# Side-chain swaps in a nanobody against a DUF4440 protein

The target, a DUF4440 domain-containing protein from Bacteroidota: MRKIIWQLVLIATLTTGSISCLSAQENNLKDVESEIIEVSEKEINAFKNGDCETLDGFIDENATLYLNGRKAPNKNILIGFCNQIERPFEKPSFVGMEYLPISDSSAYVIRTMEFSKNEKVYKKEIVTKIWFKGSSGWKIVHLHSTITKL

The starting nanobody: QVQLVESGGGLVQAGGSLKVSCAASGRTIINYAMAWFRQAPGKEREFVSGISVLGGTKYADSVKGRFTISRDNTKNTVSLQMDSLKPEDTAVYYCAAELNLYLVGTEPEDFKYWGQGTQVTVSS

The two are predicted to dock like this:
Amino acid sequence: MRKIIWQLVLIATLTTGSISCLSAQENNLKDVESEIIEVSEKEINAFKNGDCETLDGFIDENATLYLNGRKAPNKNILIGFCNQIERPFEKPSFVGMEYLPISDSSAYVIRTMEFSKNEKVYKKEIVTKIWFKGSSGWKIVHLHSTITKL
Amino acid sequence: QVQLVESGGGLVQAGGSLKVSCAASGRTIINYAMAWFRQAPGKEREFVSGISVLGGTKYADSVKGRFTISRDNTKNTVSLQMDSLKPEDTAVYYCAAELNLYLVGTEPEDFKYWGQGTQVTVSS
């Protein structure tokens, strides 16, 4: 998806003003990346702190959610989990974040977490969230999460 | 906090059927993976069956095709229908719960909440 966006920009750079158009597109994607980092951190912190009303506000009413290959009926499964999980919960031994702008109003975020016992990774979680920016701000429209025990 | 109470145990003839149920209170089980374990005298507690939040089921090889796990989130219960019972199914049956959206574990250490157990005895 990122390469498709850059290919479209590249095609558009054959006109006069090409350098300015390309620079504006790159700045717009940097702005989107900064925005998605900010909202992603707020969403993660809302979950961590038990602010499940704020978390709910980041999830689109019609969001599609998949957990280990099974479709959840709606976002209420995640909000219920947020309200019930005991805190502080297990801290990951590794966290990797990938923030991937697609357009001025869309991006996806991949979070990889590893959990260790006795210096050995025993569990890994990979979460992909697709974000769209609408009139009321950025919202998650799709979430796919996979947990694997190693 | 989740409290689990098993019921429905008893004495049954080999080849018979029995249904055990687990009533949860304190919280809804909608976000909990649920499982049945059993422990025969002198043996370690062993996995029997489990059901995930989204309805995926697991069975120990020794009970596949004979036992059926189900959950009723509106009644806040999980049940185990046990058919074609054998004397080797004699054990105390325990209900277990863990807040886990993804998987149902098969080890006792995977579960935080436990019931007190219900005795199932299968006579020859």
């Amino acid at each position: 998806m990122r390469k498709i966006i850059w290919q479209l920009v590249l095609i558009a750079t054959l006109t006069t003003g090409s350098i300015s158009c390309l620079s504006a597109q790159e700045n717009n994607l940097k702005d989107v990346e900064s925005e998605i980092i900010e909202v992603s951190e707020k969403e993660i912190n809302a979950f961590k702190n038990g602010d499940c009303e704020t978390l709910d506000g980041f999830i689109d009413e019609n969001a599609t959610l998949y957990l280990n290959g099974r479709k959840a009926p709606n976002k209420n499964i995640l909000i219920g989990f947020c309200n019930q999980i005991e805190r502080p919960f297990e801290k990951p031994s590794f966290v990797g974040m990938e923030y991937l702008p697609i357009s001025d109003s869309s991006a996806y975020v991949i979070r990889t977490m590893e959990f260790s016992k006795n210096e050995k990774v025993y569990k890994k979680e990979i979460v992909t969230k697709i974000w769209f920016k609408g009139s009321s701000g950025w919202k998650i429209v799709h979430l796919h999460s996979t947990i694997t025990k190693l | 906090q989740v409290q689990l109470v098993e019921s429905g145990g008893g004495l049954v003839q080999a080849g018979g059927s029995l249904k055990v149920s687990c009533a949860a209170s304190g919280r809804t089980i909608i976000n909990y993976a649920m499982a049945w374990f059993r422990q025969a005298p002198g043996k370690e507690r062993e996995f029997v069956s489990g059901i995930s939040v989204l309805g995926g089921t697991k069975y120990a090889d020794s009970v596949k095709g004979r036992f059926t796990i189900s959950r009723d989130n509106t009644k806040n219960t999980v049940s185990l229908q046990m058919d074609s019972l054998k004397p080797e199914d004699t054990a105390v049956y325990y209900c277990a719960a863990e807040l886990n959206l993804y998987l149902v574990g098969t080890e006792p250490e995977d579960f935080k909440y436990w019931g007190q157990g219900t005795q199932v005895t299968v006579s020859s």

The target site includes a helical face (Ile77, Leu78, Gly80, Phe81, Gln84), strand residues (Leu67, Ser145, Ile147, Lys149) and loops bearing Asn68, Arg70, Ala72 and Glu86. All structures and outcomes here come from computation, and none has been measured.

Numbering runs sequentially along each chain, without an antibody scheme. Swapped residues are always the binder's, and the residues they touch are the target's. Each variant is built on and compared with the baseline, the best design so far.

## Thr28Asp

Problem: Thr28, in CDR1, only grazes target Gln84. What is Thr28Asp likely to do to binding?

Solution: Likely nothing, so the baseline stays. Asp28 is just as peripheral, which probably explains the indifference, although binder Ile30 now rests against Ile77.

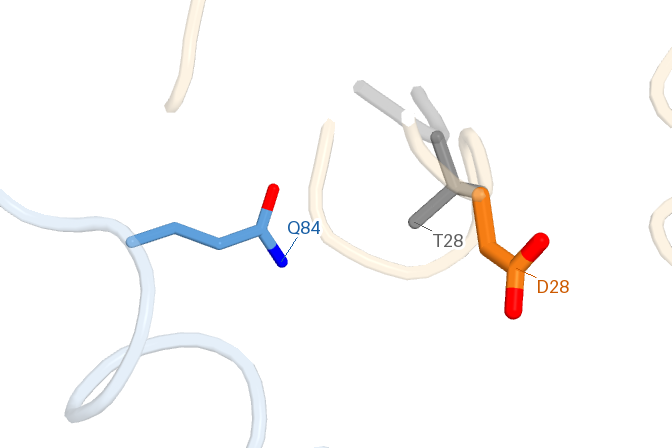
Thr28Asp beside Gln84, with the old side chain gray, the new one orange and target residues blue. The close-ups each come from a single predicted structure, whose polar contacts are dashed; the discussion ignores those that don't recur across predictions.

## Leu54Trp

Problem: Leu54, in CDR2, nestles against target Leu67, Arg70 and Ala72. True or false: Leu54Trp strengthens predicted binding.

Solution: False; predicted binding gets far weaker. The variant cannot be placed reliably on the target. The rigid indole may be too large for a spot that suits leucine.

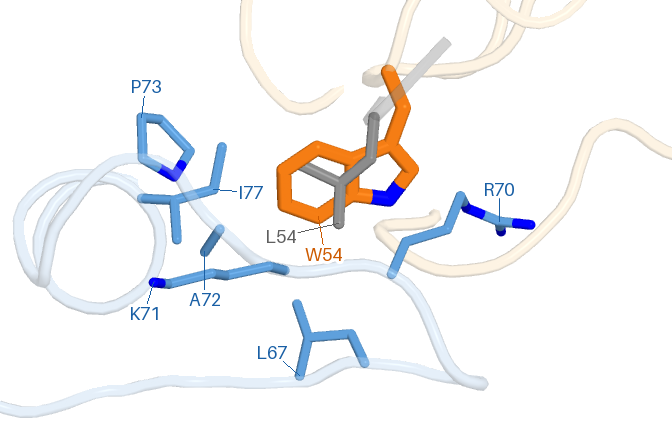
Leu54Trp with target Leu67, Arg70, Ala72 and neighbours.

## Gly56Ala

Problem: Gly56, in CDR2, hardly reaches target Arg70. Evaluate Gly56Ala: better predicted binder, worse, or equivalent?

Solution: Better predicted binder, and the new baseline. Ala56 leans on Arg70, which also gains a hydrogen bond to the backbone of binder Leu54. Binder Tyr32 now hydrogen-bonds to Gln84, while binder Asp110 loses its salt bridge to Lys149. The added methyl plausibly fills a small gap and steadies the loop.

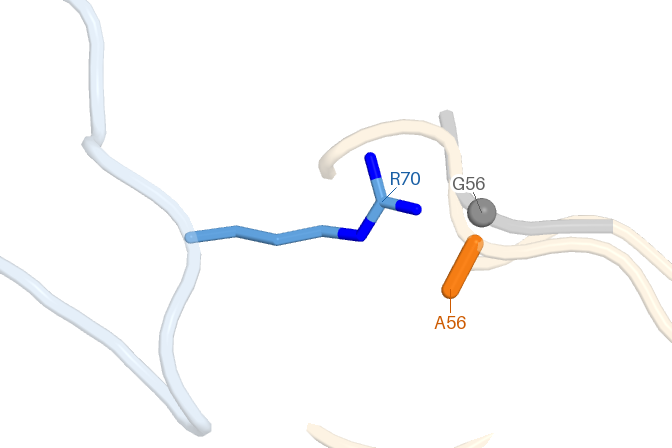
Gly56Ala beside target Arg70.

## Leu103His

Problem: Leu103, in CDR3, lies against target Lys149. Is the Leu103His variant predicted to bind worse than the baseline?

Solution: No, they are comparable, and the swap is not kept. His103 only brushes Lys149, and binder Leu54 loses its backbone hydrogen bond to Arg70. Neither contact seems decisive here.

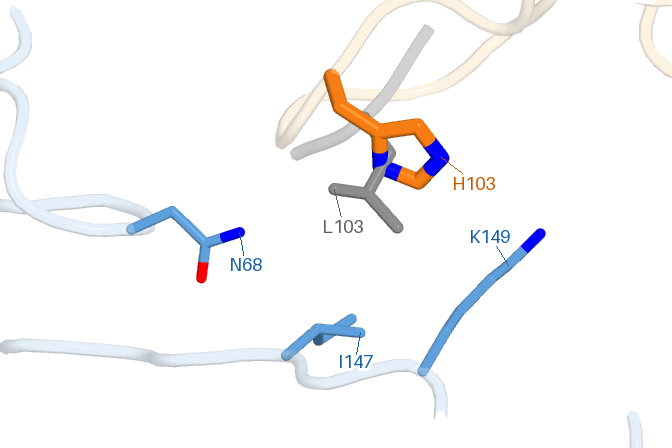
Leu103His with target Asn68, Ile147 and Lys149.

## Tyr102Arg

Problem: Tyr102, in CDR3, touches target Leu67, Asn68 and Ile147 and hydrogen-bonds to Glu125 and Ser145. Characterise the predicted binding outcome of Tyr102Arg.

Solution: Impaired binding is predicted. Yet Arg102 keeps the packing and the Ser145 bond and forms a salt bridge with Glu125. Binder Leu103 also reaches Ile147, and Asp110 regains Lys149. These contacts do not explain the loss; perhaps partly burying a charge costs more than it returns.

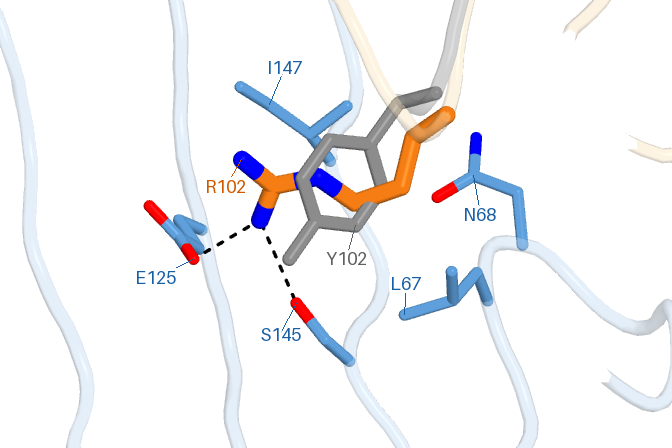
Tyr102Arg with target Leu67, Asn68, Glu125, Ser145 and Ile147.

## Ala56Asp + Lys112His

Problem: Ala56 rests on target Arg70, and Lys112, in CDR3, forms a salt bridge with Glu86. What is Ala56Asp + Lys112His likely to do to binding?

Solution: Likely diminish it. Asp56 adds a salt bridge to Arg70, but His112 has no lasting partner. The new ion pair may not repay the lost one, though the swaps' effects cannot be separated.

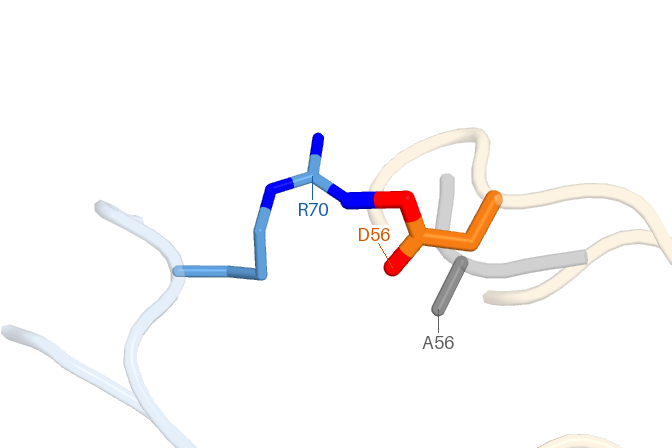
Ala56Asp beside target Arg70.

## Ala56Arg + Leu101Asn

Problem: Ala56 touches target Arg70, while Leu101, in CDR3, sits among Leu67, Ile77 and Phe81. True or false: Ala56Arg + Leu101Asn strengthens predicted binding.

Solution: False; predicted binding falls sharply, and no dependable complex emerges. Either swap could be responsible: one brings a positive charge toward Arg70, and the other puts a polar amide in a hydrophobic patch.

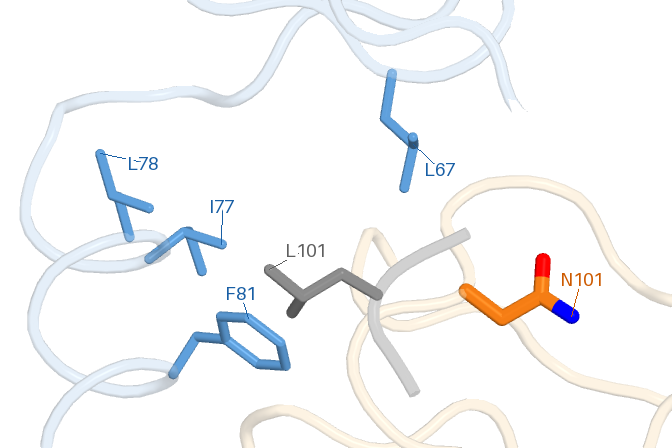
Leu101Asn with target Leu67, Ile77, Leu78 and Phe81.

## Arg27Tyr

Problem: Arg27, in CDR1, lies along target Gln84. Evaluate Arg27Tyr: better predicted binder, worse, or equivalent?

Solution: A much worse predicted binder. Tyr27 scarcely meets Gln84. A stiff ring may be unable to follow arginine's flexible path, but this small contact change does not fully explain so large a drop.

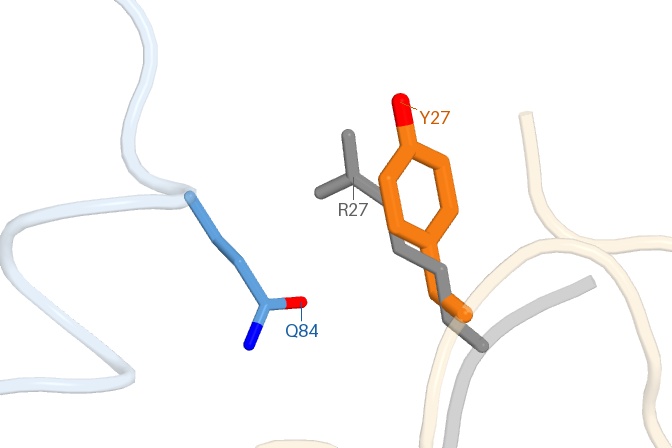
Arg27Tyr beside target Gln84.

## Ile30Asn + Leu101Met

Problem: Ile30, in CDR1, skims target Ile77, and Leu101 contacts Leu67, Ile77 and Phe81. Is the Ile30Asn + Leu101Met variant predicted to bind worse than the baseline?

Solution: No, they are comparable, so the baseline stands. Asn30 makes no persistent contact. Met101 keeps leucine's partners and adds Leu78, while binder Leu54 reaches Ile77. The patch appears to accept another flexible hydrophobic side chain.

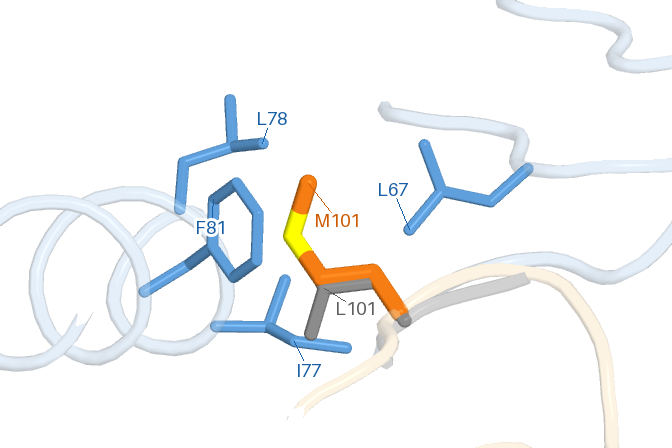
Leu101Met with target Leu67, Ile77, Leu78 and Phe81.

## Asn31His + Tyr32His + Tyr102Ser

Problem: In CDR1, Asn31 touches target Gly80 and hydrogen-bonds to Gln84 and the Ile77 backbone, while Tyr32 also bonds to Gln84. Tyr102 spans Leu67, Asn68, Glu125, Ser145 and Ile147. Characterise the predicted binding outcome of Asn31His + Tyr32His + Tyr102Ser.

Solution: Improved binding is predicted, and all three swaps enter the baseline. His31 keeps asparagine's contacts, adds a hydrogen bond to the Phe81 backbone and presses against Ile77 and Phe81. His32 only grazes Gln84, and Ser102 retains just Ile147. Binder Leu103 gains Ile147, and Asp110 pairs with Lys149 again. His31's closer fit to the helix is a plausible cause, but no variant isolates it.

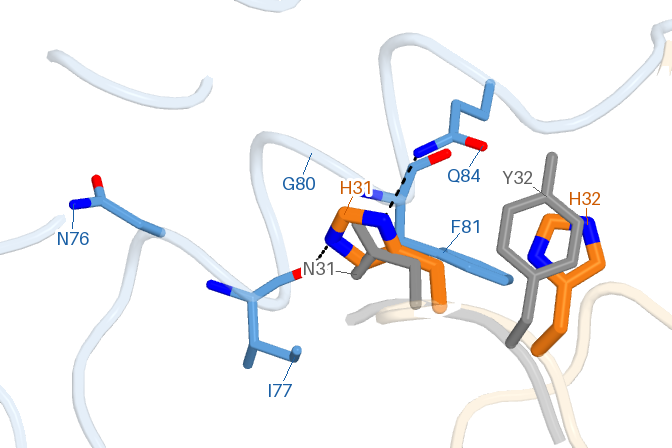
Asn31His + Tyr32His with target Ile77, Gly80, Phe81 and Gln84.

## Ile30Arg + Leu103Gln

Problem: Ile30 is marginally in contact with target Ile77, and Leu103 covers Ile147 and Lys149. What is Ile30Arg + Leu103Gln likely to do to binding?

Solution: Likely diminish it greatly, with the binder's placement left uncertain. Both positions have tolerated polar residues on an earlier baseline, so polarity alone is a poor explanation. Arginine's size and charge, or disruption of Leu103's newer Ile147 contact, may matter.

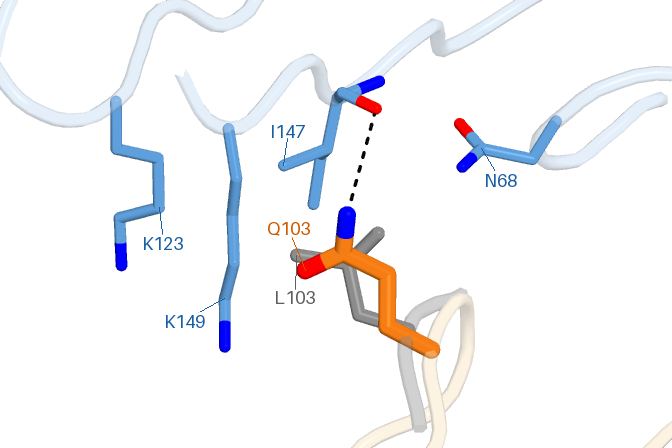
Leu103Gln with target Asn68, Lys123, Ile147 and Lys149.

## Ala56Leu + Leu103Met

Problem: Ala56 abuts target Arg70, and Leu103 lies over Ile147 and Lys149. True or false: Ala56Leu + Leu103Met strengthens predicted binding.

Solution: False; predicted binding gets weaker. Both new residues keep the same partners, so the contacts offer no explanation. Crowding at position 56 is possible, since every variant that goes beyond alanine there fares worse, though always alongside another swap.

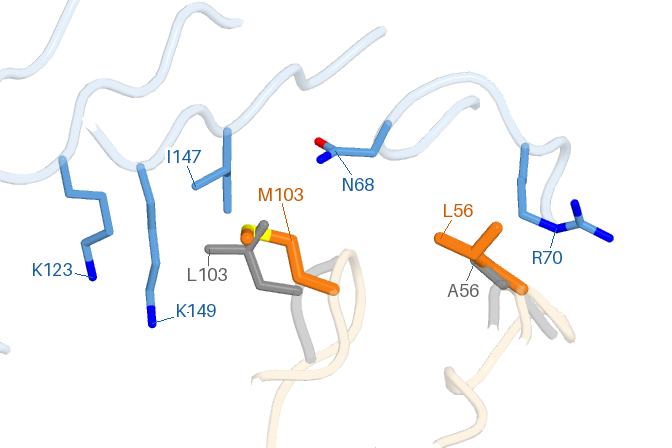
Ala56Leu + Leu103Met with target Arg70, Ile147, Lys149 and neighbours.

## His31Met + Leu103Ile + Asp110Ser

Problem: His31 hydrogen-bonds to target Gln84 and the backbone of Ile77 and Phe81. Leu103 touches Ile147 and Lys149, and Asp110, in CDR3, pairs with Lys149. Evaluate His31Met + Leu103Ile + Asp110Ser: better predicted binder, worse, or equivalent?

Solution: A far worse predicted binder. Met31 lies against Gly80, Phe81 and Gln84 without hydrogen bonds, and Ser110 hardly reaches Lys149. Ile103 keeps leucine's partners, and binder Leu101 picks up Ile77. Packing apparently cannot replace the lost polar contacts, though the blame cannot be divided.

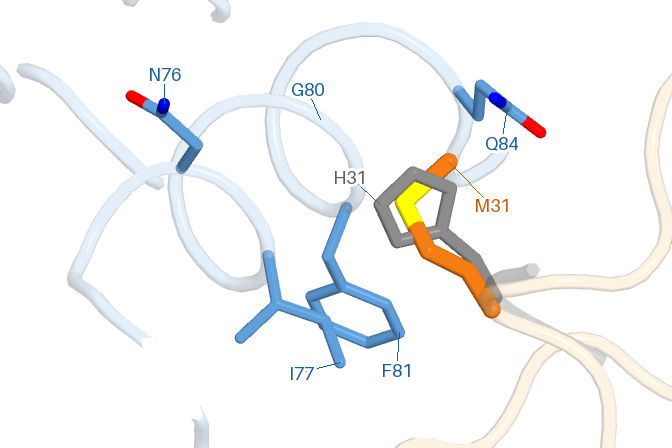
His31Met with target Ile77, Gly80, Phe81 and Gln84.

## Thr28Ser + Ser102Asn

Problem: Thr28 brushes target Gln84, and Ser102 touches only Ile147. Is the Thr28Ser + Ser102Asn variant predicted to bind worse than the baseline?

Solution: No, it is predicted to be better and becomes the baseline. Ser28 stays peripheral. Asn102 contacts Leu67 and Ile147 and hydrogen-bonds to Asn68 and to Ser145, including its backbone. A neutral amide can both donate and accept hydrogen bonds, which probably suits this spot, although the swaps are only tested together.

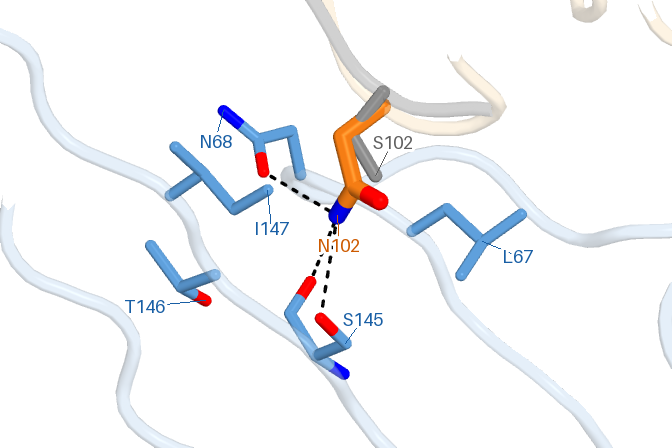
Ser102Asn with target Leu67, Asn68, Ser145, Thr146 and Ile147.

## Arg27Tyr + Val53Leu + Leu54Arg

Problem: Arg27 touches target Gln84, and Val53, in CDR2, touches Ile77. Leu54 fits against Leu67, Arg70 and Ala72, its backbone bonding to Arg70. Characterise the predicted binding outcome of Arg27Tyr + Val53Leu + Leu54Arg.

Solution: Severely impaired binding is predicted, with no trustworthy binding geometry. Arg27Tyr is already costly alone, and Arg54 may add crowding and repulsion near Arg70. Little can be concluded about Val53Leu.

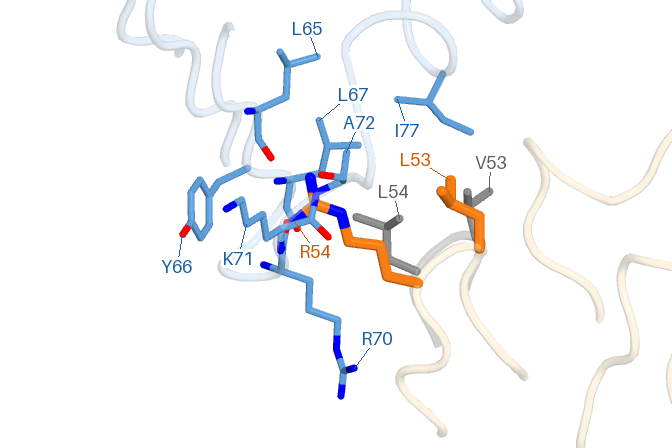
Val53Leu + Leu54Arg, laid onto the baseline's pose, near target Leu67, Arg70, Ala72 and Ile77.

## Asn102Asp + Lys112Asp

Problem: Asn102 hydrogen-bonds to target Asn68 and Ser145 and touches Leu67 and Ile147. Lys112 pairs with Glu86. What is Asn102Asp + Lys112Asp likely to do to binding?

Solution: Likely diminish it greatly. Asp102 keeps Asn68 and Ile147 but loses Ser145 and Leu67, and Asp112 finds no stable partner. Binder Leu99 does gain Ile85. Removing the amide's donor group and turning the Glu86 attraction into possible repulsion could both contribute.

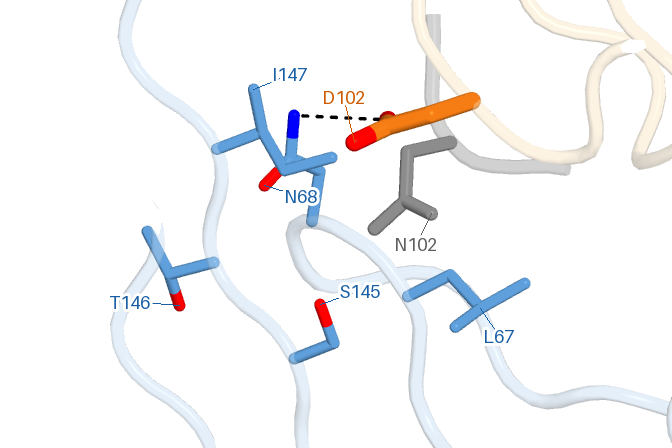
Asn102Asp with target Leu67, Asn68, Ser145, Thr146 and Ile147.

## Asp110Tyr

Problem: Asp110 forms a salt bridge with target Lys149. True or false: Asp110Tyr strengthens predicted binding.

Solution: False; predicted binding gets far weaker. Tyr110 rests on Tyr122 and Lys149, binder Val104 gains Lys123 and Ile147, and binder Leu99 gains Ile85. However, binder Asn102 loses Leu67 and its Asn68 bond, and Arg27 loses Gln84. The Gly56Ala variant improves without this salt bridge, so the ring's bulk shifting the interface may matter as much as the lost charge.

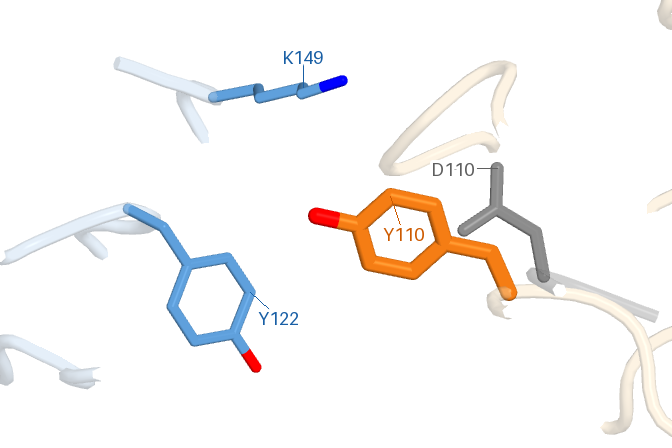
Asp110Tyr with target Tyr122 and Lys149.

## The best design and what the target wants

The best design carries Thr28Ser + Asn31His + Tyr32His + Gly56Ala + Tyr102Asn. It is predicted to bind far better than the start, and its interface is modelled with confidence.

Its sequence: QVQLVESGGGLVQAGGSLKVSCAASGRSIIHHAMAWFRQAPGKEREFVSGISVLGATKYADSVKGRFTISRDNTKNTVSLQMDSLKPEDTAVYYCAAELNLNLVGTEPEDFKYWGQGTQVTVSS

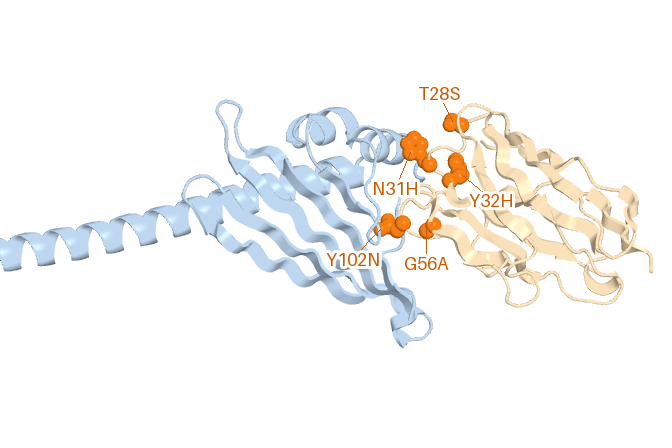
The final complex, with the target pale blue, the binder pale orange and side chains that differ from the start as orange spheres.

Along the target's helix, the predictions favor a hydrogen-bonding ring at binder position 31 (histidine) and a long, flexible Arg27 against Gln84. Hydrophobic side chains cover the neighbouring surface: Val53 on Ile77, Leu99 on Phe81, and leucine or methionine at 101 against Leu67, Leu78 and Phe81.

Near target Arg70, they favor leucine at binder position 54 and a small alanine at 56. At the strands, they favor a compact, neutral hydrogen-bonder at 102 (asparagine), with Leu103 on Ile147. Binder Asp110 and Lys112 complement target Lys149 and Glu86, while position 28 is permissive.

The predictions argue against the large aromatic rings tried at 27, 54 and 110, and against charge at 102. With less certainty, because the swaps come in groups, they also disfavor larger residues at 56, a polar residue at 101 and loss of the positive charge at 112. An extra salt bridge or more packing does not by itself ensure better predicted binding.